A phenylalanine on one of the target's helices offers an aromatic surface in a site otherwise rich in lysine and arginine. The target is the protein component of ribonuclease P from Candidatus Firestonebacteria, and the binder is a 92-residue minibinder. Every structure and outcome here is a computed prediction, untested by experiment.

Target sequence: MIDSLTSNEVKKLFEKGKRIRGRDISLIIGESGSGHFRFAVLPAKVKPAVKRNAVRRAVREAVRNLREELPKKKTAAIITSEKILKKSKEEILSIVKKMFTESGLL

Starting binder: MKDIIEFKNGDKLLLRYDEDSDLAYVYYQPAGGKKFTKSIRIDMSSISTVAQAADKVMSFLKKLGSSLDRDAEQNAYAFFFEVQERRERRLQ

The predicted pose of the binder on its target:
């Protein structure tokens, strides 16, 4: 599992990826050639850099807890806001797991 | 719709979308500046992908000698993703 995407991978996702909209997070799903699940967390409307990084850390932790179940041939962009920081670690994991299940990643 | 992004060095990027005109605006304020003084305008009717809009923001920052990084690029993608979602809803 790799928790970053290159600029070219992000571009491909936003050009050709499958978009899934959720209440708390949105996903864009594409293909990976690296043999690992690859993803990036994209904070939306989060002004200070410290909070953008906090959002990234919180969501990355949730995805990391699912690593054994994740497909090795997929990439994802996970779009969310600072409102995710109001939720517990357990709530964030539940949200991510639900969205990944609904999108076919799990 | 408006998004202000502060970078660690104190620079600021302002992204704004005006639904009535279908125009997005990009403003830049270097650290220590008083107001956003440089801008570009993006006609959202003239682009077909979120990536095209993000590329315009990154080109603008490059011309200004601003540090290009993944944080700026990712924020632009997130902003224009939401803009396109709103535009698509209006067209239904």
């Amino acid at each position: 599992m790799i928790d970053s995407l290159t600029s070219n991978e992000v571009k491909k996702l936003f050009e050709k990826g499958k978009r899934i909209r959720g209440r708390d997070i949105s996903l864009i799903i594409g293909e990976s050639g690296s043999g690992h699940f690859r993803f990036a967390v994209l904070p939306a409307k989060v002004k200070p850099a410290v909070k953008r990084n906090a959002v990234r850390r919180a969501v990355r932790e949730a995805v990391r807890n699912l690593r054994e179940e994740l497909p090795k041939k997929k990439t994802a962009a996970i779009i969310t806001s600072e409102k995710i920081l109001k939720k517990s670690k357990e709530e964030i994991l539940s949200i991510v797991k639900k969205m990944f299940t609904e999108s076919g990643l799990l | 719709m408006k998004d202000i992004i502060e970078f660690k060095n104190g620079d600021k990027l302002l992204l704004r979308y005006d639904e009535d005109s279908d125009l997005a605006y990009v403003y830049y304020q270097p650290a220590g500046g008083k107001k956003f003084t440089k801008s570009i305008r993006i006609d959202m009717s003239s682009i077909s992908t979120v990536a095209q809009a993000a590329d315009k923001v990154m080109s603008f920052l490059k011309k200004l000698g601003s540090s290009l990084d993944r944080d700026a690029e990712q924020n632009a993608y997130a902003f224009f993703f939401e803009v396109q979602e709103r535009r698509e809803r209006r067209l239904q």

The binder's second helix lies across the site, its first helix meets target Lys11 and Phe14, and its first strand runs past target Lys45 and Lys47. Each variant is compared with the baseline, the best design so far.

## I4W

Binder Ile4, in the first strand, rests against target Lys47. Does I4W improve predicted binding?

No, it is roughly neutral. Tryptophan rests against the same lysine, while binder Ile5 reaches target Arg52 and binder Arg70 hydrogen-bonds to target Ser7. These additions bring no clear benefit, and Ile4 stays.

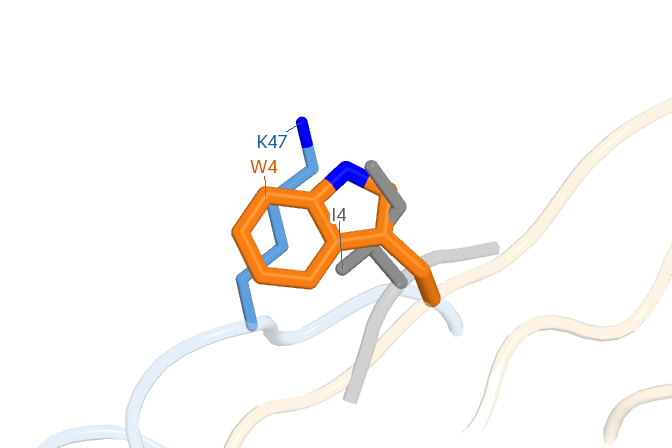
I4W beside target Lys47, with the old side chain in gray, the new one in orange and the target in blue. The close-ups each come from a single predicted structure, whose polar contacts are dashed; only those that persist from model to model count as bonds in the text.

## E82W

Binder Glu82, in the second helix, forms a salt bridge with target Lys45. What is the likely effect of E82W?

Likely a loss in binding. Tryptophan contacts target Ala44, Lys45 and Ile79 but cannot pair charges. Despite new contacts elsewhere with target Arg52 and Arg56, the first strand loses its packing and backbone hydrogen bond at target Lys47, suggesting that the bulky ring shifts the binder. Glu82 stays.

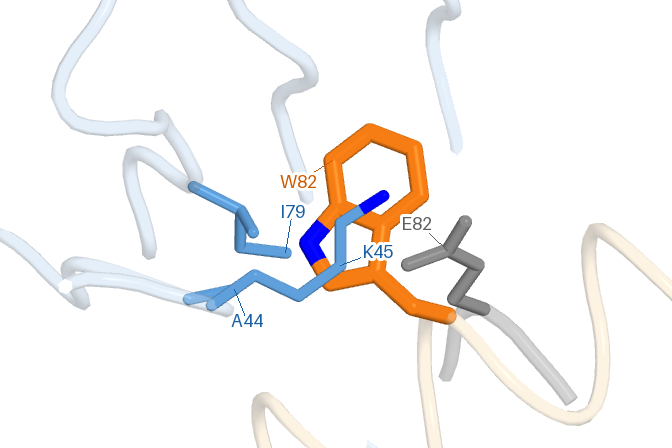
E82W with target Ala44, Lys45 and Ile79.

## R70N

Binder Arg70, in the second helix, only grazes target Leu5. Does R70N weaken or strengthen the modelled grip?

Neither: the predicted grip is essentially unchanged. Asparagine makes no lasting contact, and the arginine probably had little to give up. The baseline stands.

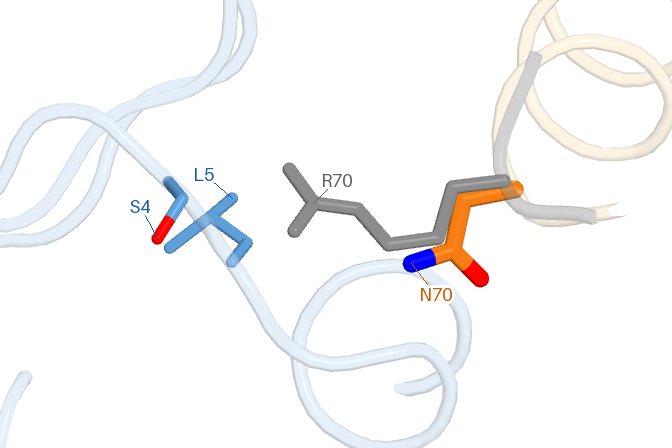
R70N near target Ser4 and Leu5.

## Y77K

Binder Tyr77, in the second helix, lies against target Val10, Lys11 and Phe14. Does the Y77K variant represent an improvement?

No, it is a large regression in predicted binding, and the binder no longer has a reliable placement. Lysine probably fails to cover the nonpolar patch as a ring does, and it brings positive charge toward target Lys11. Tyr77 stays.

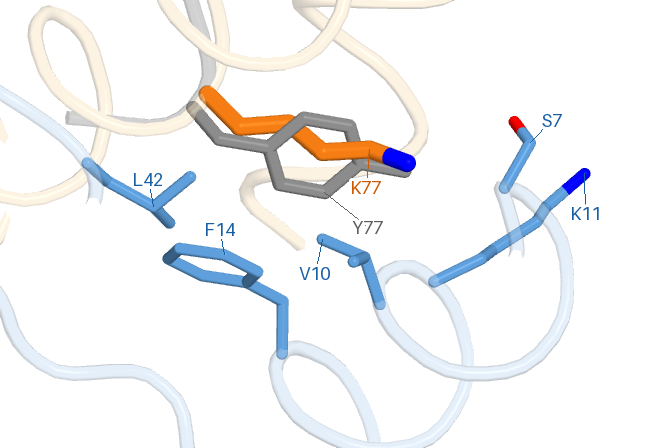
Y77K with target Ser7, Val10, Lys11, Phe14 and Leu42.

## S48K

Binder Ser48 sits in a loop without steady target contact. After S48K, is the binder expected to attach better?

No, about as before. Lysine also stays clear of the target, which probably explains why its charge matters so little. The mutation is dropped.

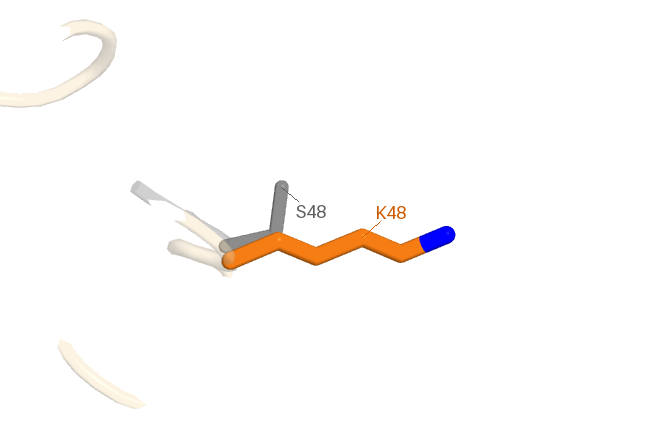
S48K, with no target residue close enough to draw.

## V50A

Binder Val50, in the first helix, packs against target Phe14. If the budget covers only variants that improve binding, does V50A qualify?

It does not; predicted binding goes down. Alanine hardly reaches the ring, and binder Glu73 loses its packing against target Ser7. Valine's branched side chain seems to fill space that a methyl group cannot, so it stays.

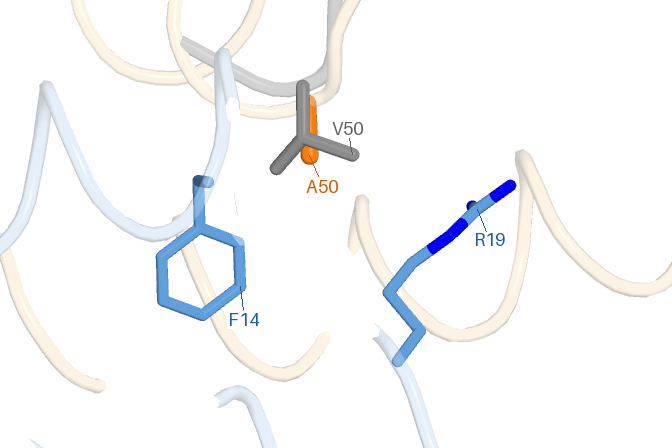
V50A with target Phe14 and Arg19.

## N75R

Binder Asn75, in the second helix, brushes target Pro43, Val46 and Arg52. Does N75R improve predicted binding?

Yes, and it enters the baseline. Arginine packs against target Arg52 despite their like charges. Binder Ala51 gains target Phe14, binder Asp55 comes near the like-charged target Glu15, and the first strand gives up contacts with target Lys45 and Lys47. Arginines can stack their flat ends, which may help here, though the gain could also come from the wider shift.

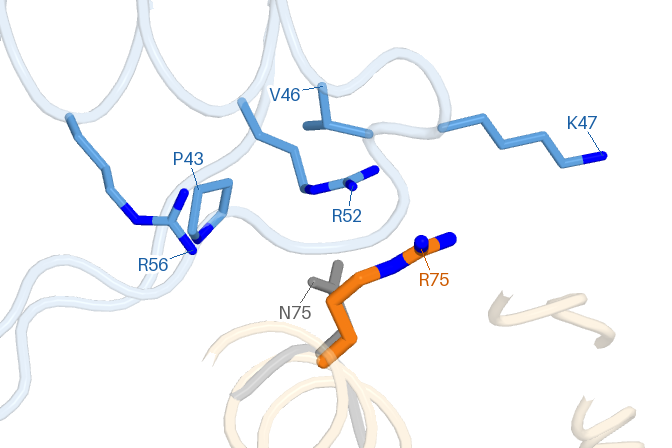
N75R with target Pro43, Val46, Lys47, Arg52 and Arg56.

## D55E and Y77F

Binder Asp55, in the first helix, forms a salt bridge with target Lys11 and lies near target Glu15. Binder Tyr77 now contacts target Val10 and Phe14. What is the likely effect of D55E with Y77F?

Likely a loss in binding. Phenylalanine covers target Val10, Lys11 and Phe14, but the longer Glu55 finds no steady partner. The broken salt bridge is a plausible cause, although the missing tyrosine hydroxyl cannot be ruled out. Neither mutation is kept.

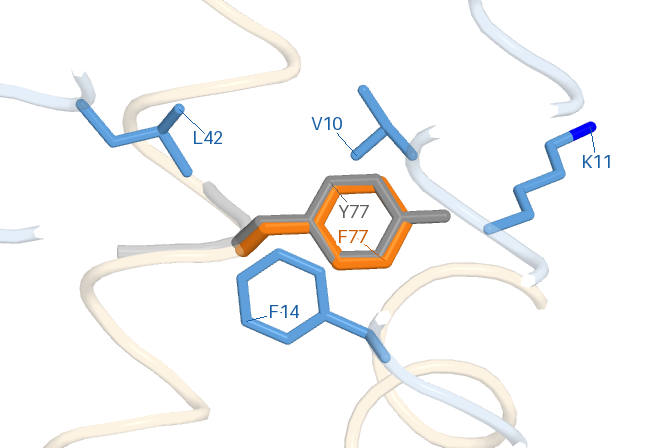
Y77F with target Val10, Lys11, Phe14 and Leu42.

## R75E

Binder Arg75 lies against target Arg52, positive beside positive. Does R75E weaken or strengthen the modelled grip?

It weakens the predicted grip greatly. Glutamate does form salt bridges with target Arg52 and Arg56, and binder Met1 reaches target Lys45. However, binder Asp71 loses its bridge to Arg52, and binder Gln74 its hydrogen bond to Arg56. The new acid may compete for arginines that already have partners. Arg75 stays.

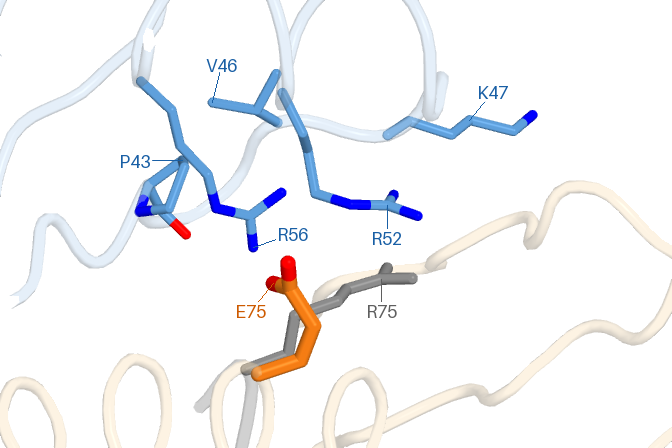
R75E with target Pro43, Val46, Lys47, Arg52 and Arg56.

## Q74L

Binder Gln74, in the second helix, packs against target Leu42 and hydrogen-bonds to target Arg56. Does the Q74L variant represent an improvement?

No; predicted binding is neither better nor worse. Leucine contacts target Val10 and Leu42, while binder Ala78 gains packing with target Leu42 and binder Glu82 with target Lys45. The added nonpolar contact may offset the lost hydrogen bond. The baseline stands.

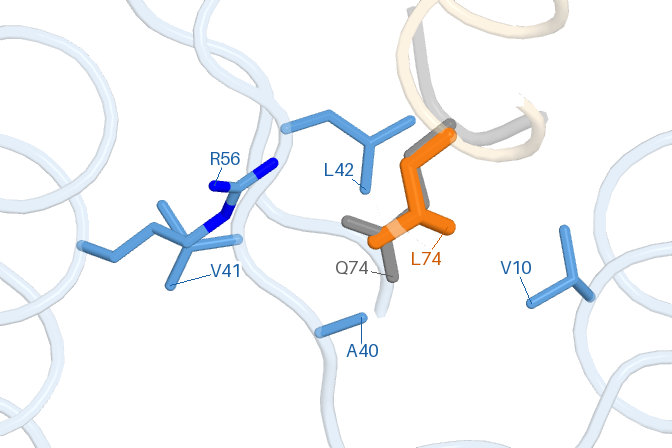
Q74L with target Val10, Ala40, Val41, Leu42 and Arg56.

## A78T

Binder Ala78, in the second helix, touches target Ala44. After A78T, is the binder expected to attach better?

Yes, it is predicted to attach better, and Thr78 is carried forward. Threonine reaches target Leu42 as well as Ala44, and binder Glu82 now packs and forms a salt bridge with target Lys45. A slightly larger, branched side chain probably fills a small gap here.

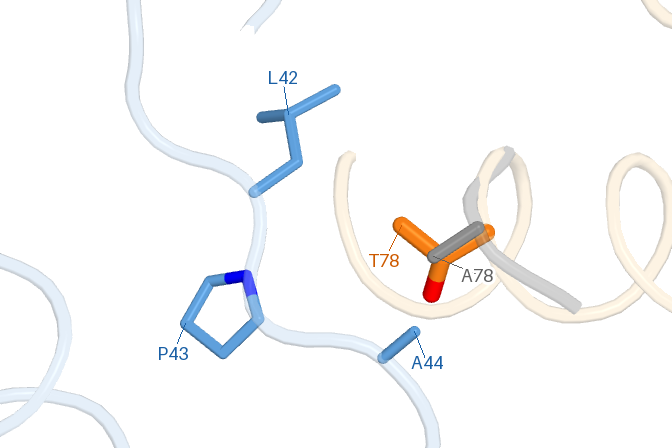
A78T with target Leu42, Pro43 and Ala44.

## V50W and E82W

Binder Val50 rests on target Phe14, while binder Glu82 touches target Ala44 and pairs with target Lys45. On a budget reserved for improvements, does V50W with E82W qualify?

It does not; predicted binding falls sharply, and no dependable arrangement of the complex emerges. Two large rings may crowd the interface. E82W was unfavorable alone in an earlier baseline, so the share due to V50W is unknown. Both are dropped.

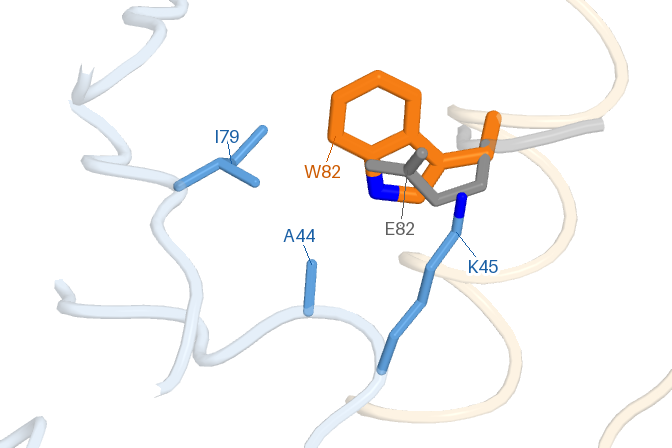
E82W with target Ala44, Lys45 and Ile79.

## T49N and Q74H

Binder Thr49, in a loop, touches target Glu15. Binder Gln74 still contacts target Leu42 and hydrogen-bonds to target Arg56. Does T49N with Q74H improve predicted binding?

Yes, and both join the baseline. Asn49 keeps the contact with Glu15, and His74 keeps Leu42 without the hydrogen bond. Binder Phe81 loses its packing against target Arg19. These contacts do not explain the gain, and neither mutation can be credited alone.

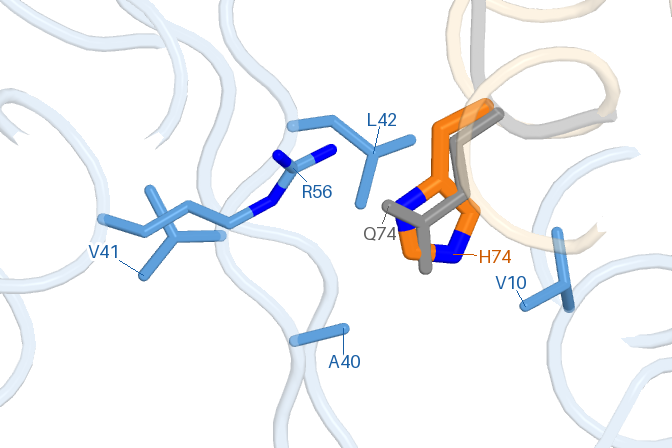
Q74H with target Val10, Ala40, Val41, Leu42 and Arg56.

## R75H

Binder Arg75 continues to pack against target Arg52. What is the likely effect of R75H?

Likely a loss in binding. Histidine makes no steady contact. The first strand picks up target Lys45, Lys47 and Arg52, but binder Asn49, Ala51 and Phe81 lose target Glu15, Phe14 and Ser26, respectively. This partly reverses the shift seen with N75R, suggesting that arginine's reach helps seat the binder. Arg75 stays.

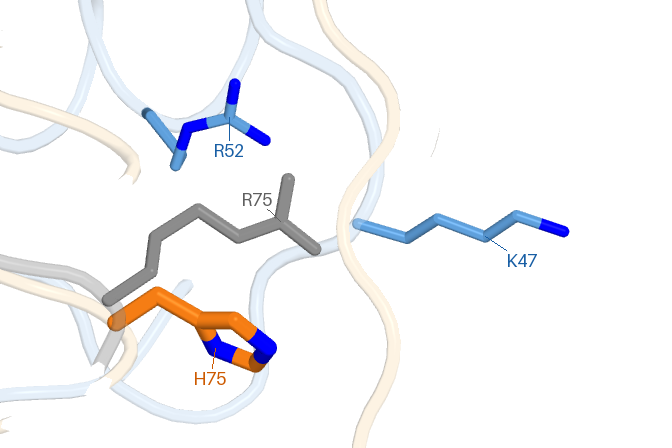
R75H near target Lys47 and Arg52.

## E82L and R89E

Binder Glu82 pairs with target Lys45, and binder Arg89, farther along the second helix, sits near the like-charged target Arg21. Does E82L with R89E weaken or strengthen the modelled grip?

Neither: the predicted grip is essentially unchanged. Leu82 keeps the packing with Lys45 but loses the salt bridge, while Glu89 forms one with Arg21. Binder Glu85 loses its bridge to target Arg19, and binder Glu73 its packing against target Ser7. Gains and losses may cancel, and neither mutation is kept.

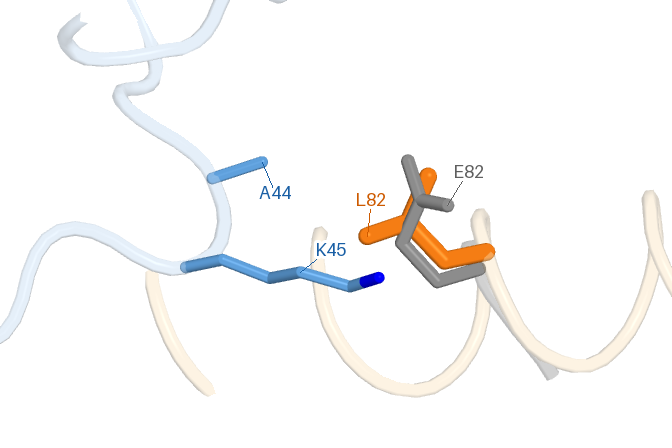
E82L with target Ala44 and Lys45.

## S46K

Binder Ser46 lies in a loop and has no lasting target contact. Does the S46K variant represent an improvement?

No; predicted binding is about the same. Lysine also finds no partner, probably because it is too far from the target. Elsewhere, binder Phe81 regains target Arg19, and binder Glu88 pairs with target Arg21 as binder Arg89 moves away from it, to no net effect. Ser46 stays.

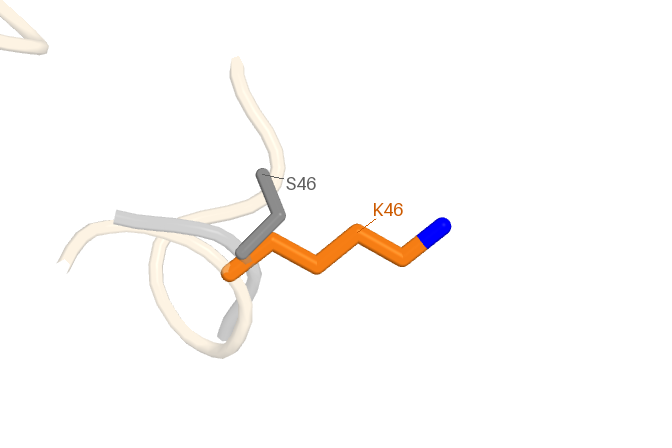
S46K, with no target residue near enough to show.

## What the target wants

The best design carries T49N, Q74H, N75R and A78T. Its predicted binding is far better than that of the starting binder, and its interface is modelled with confidence.

Final binder: MKDIIEFKNGDKLLLRYDEDSDLAYVYYQPAGGKKFTKSIRIDMSSISNVAQAADKVMSFLKKLGSSLDRDAEHRAYTFFFEVQERRERRLQ

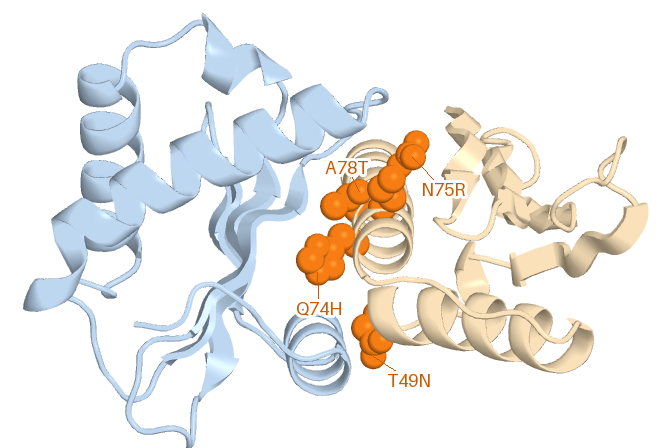
The whole final complex, with the target in pale blue, the binder in pale orange and the side chains that differ from the start as orange spheres.

The predictions favor nonpolar cover for target Phe14, supplied by binder Val50, Ala51, Tyr77 and Phe81. Position 77 appears to need a ring and position 50 a medium-sized nonpolar side chain. Phe81, never varied, also reaches target Ser26, Ile28 and Ile79. Beside target Leu42, the models favor a small branched residue at binder position 78 and accept glutamine, leucine or histidine at 74, where histidine improves the prediction in company with Asn49.

Around this center, binder acids meet target bases: Asp55 with Lys11, Asp71 with Arg52 and Arg56, Glu82 with Lys45, Glu85 with Arg19 and Arg21, and Glu88 with Arg19. Charge alone is an unreliable guide, however, since binder position 75 favors arginine against target Arg52 over asparagine, histidine and especially glutamate.

The mutations tried at binder positions 4, 46, 48 and 70 make little difference. The predictions argue against lysine at 77, alanine at 50, an acid at 75, tryptophan at 82, and the pairing of D55E with Y77F.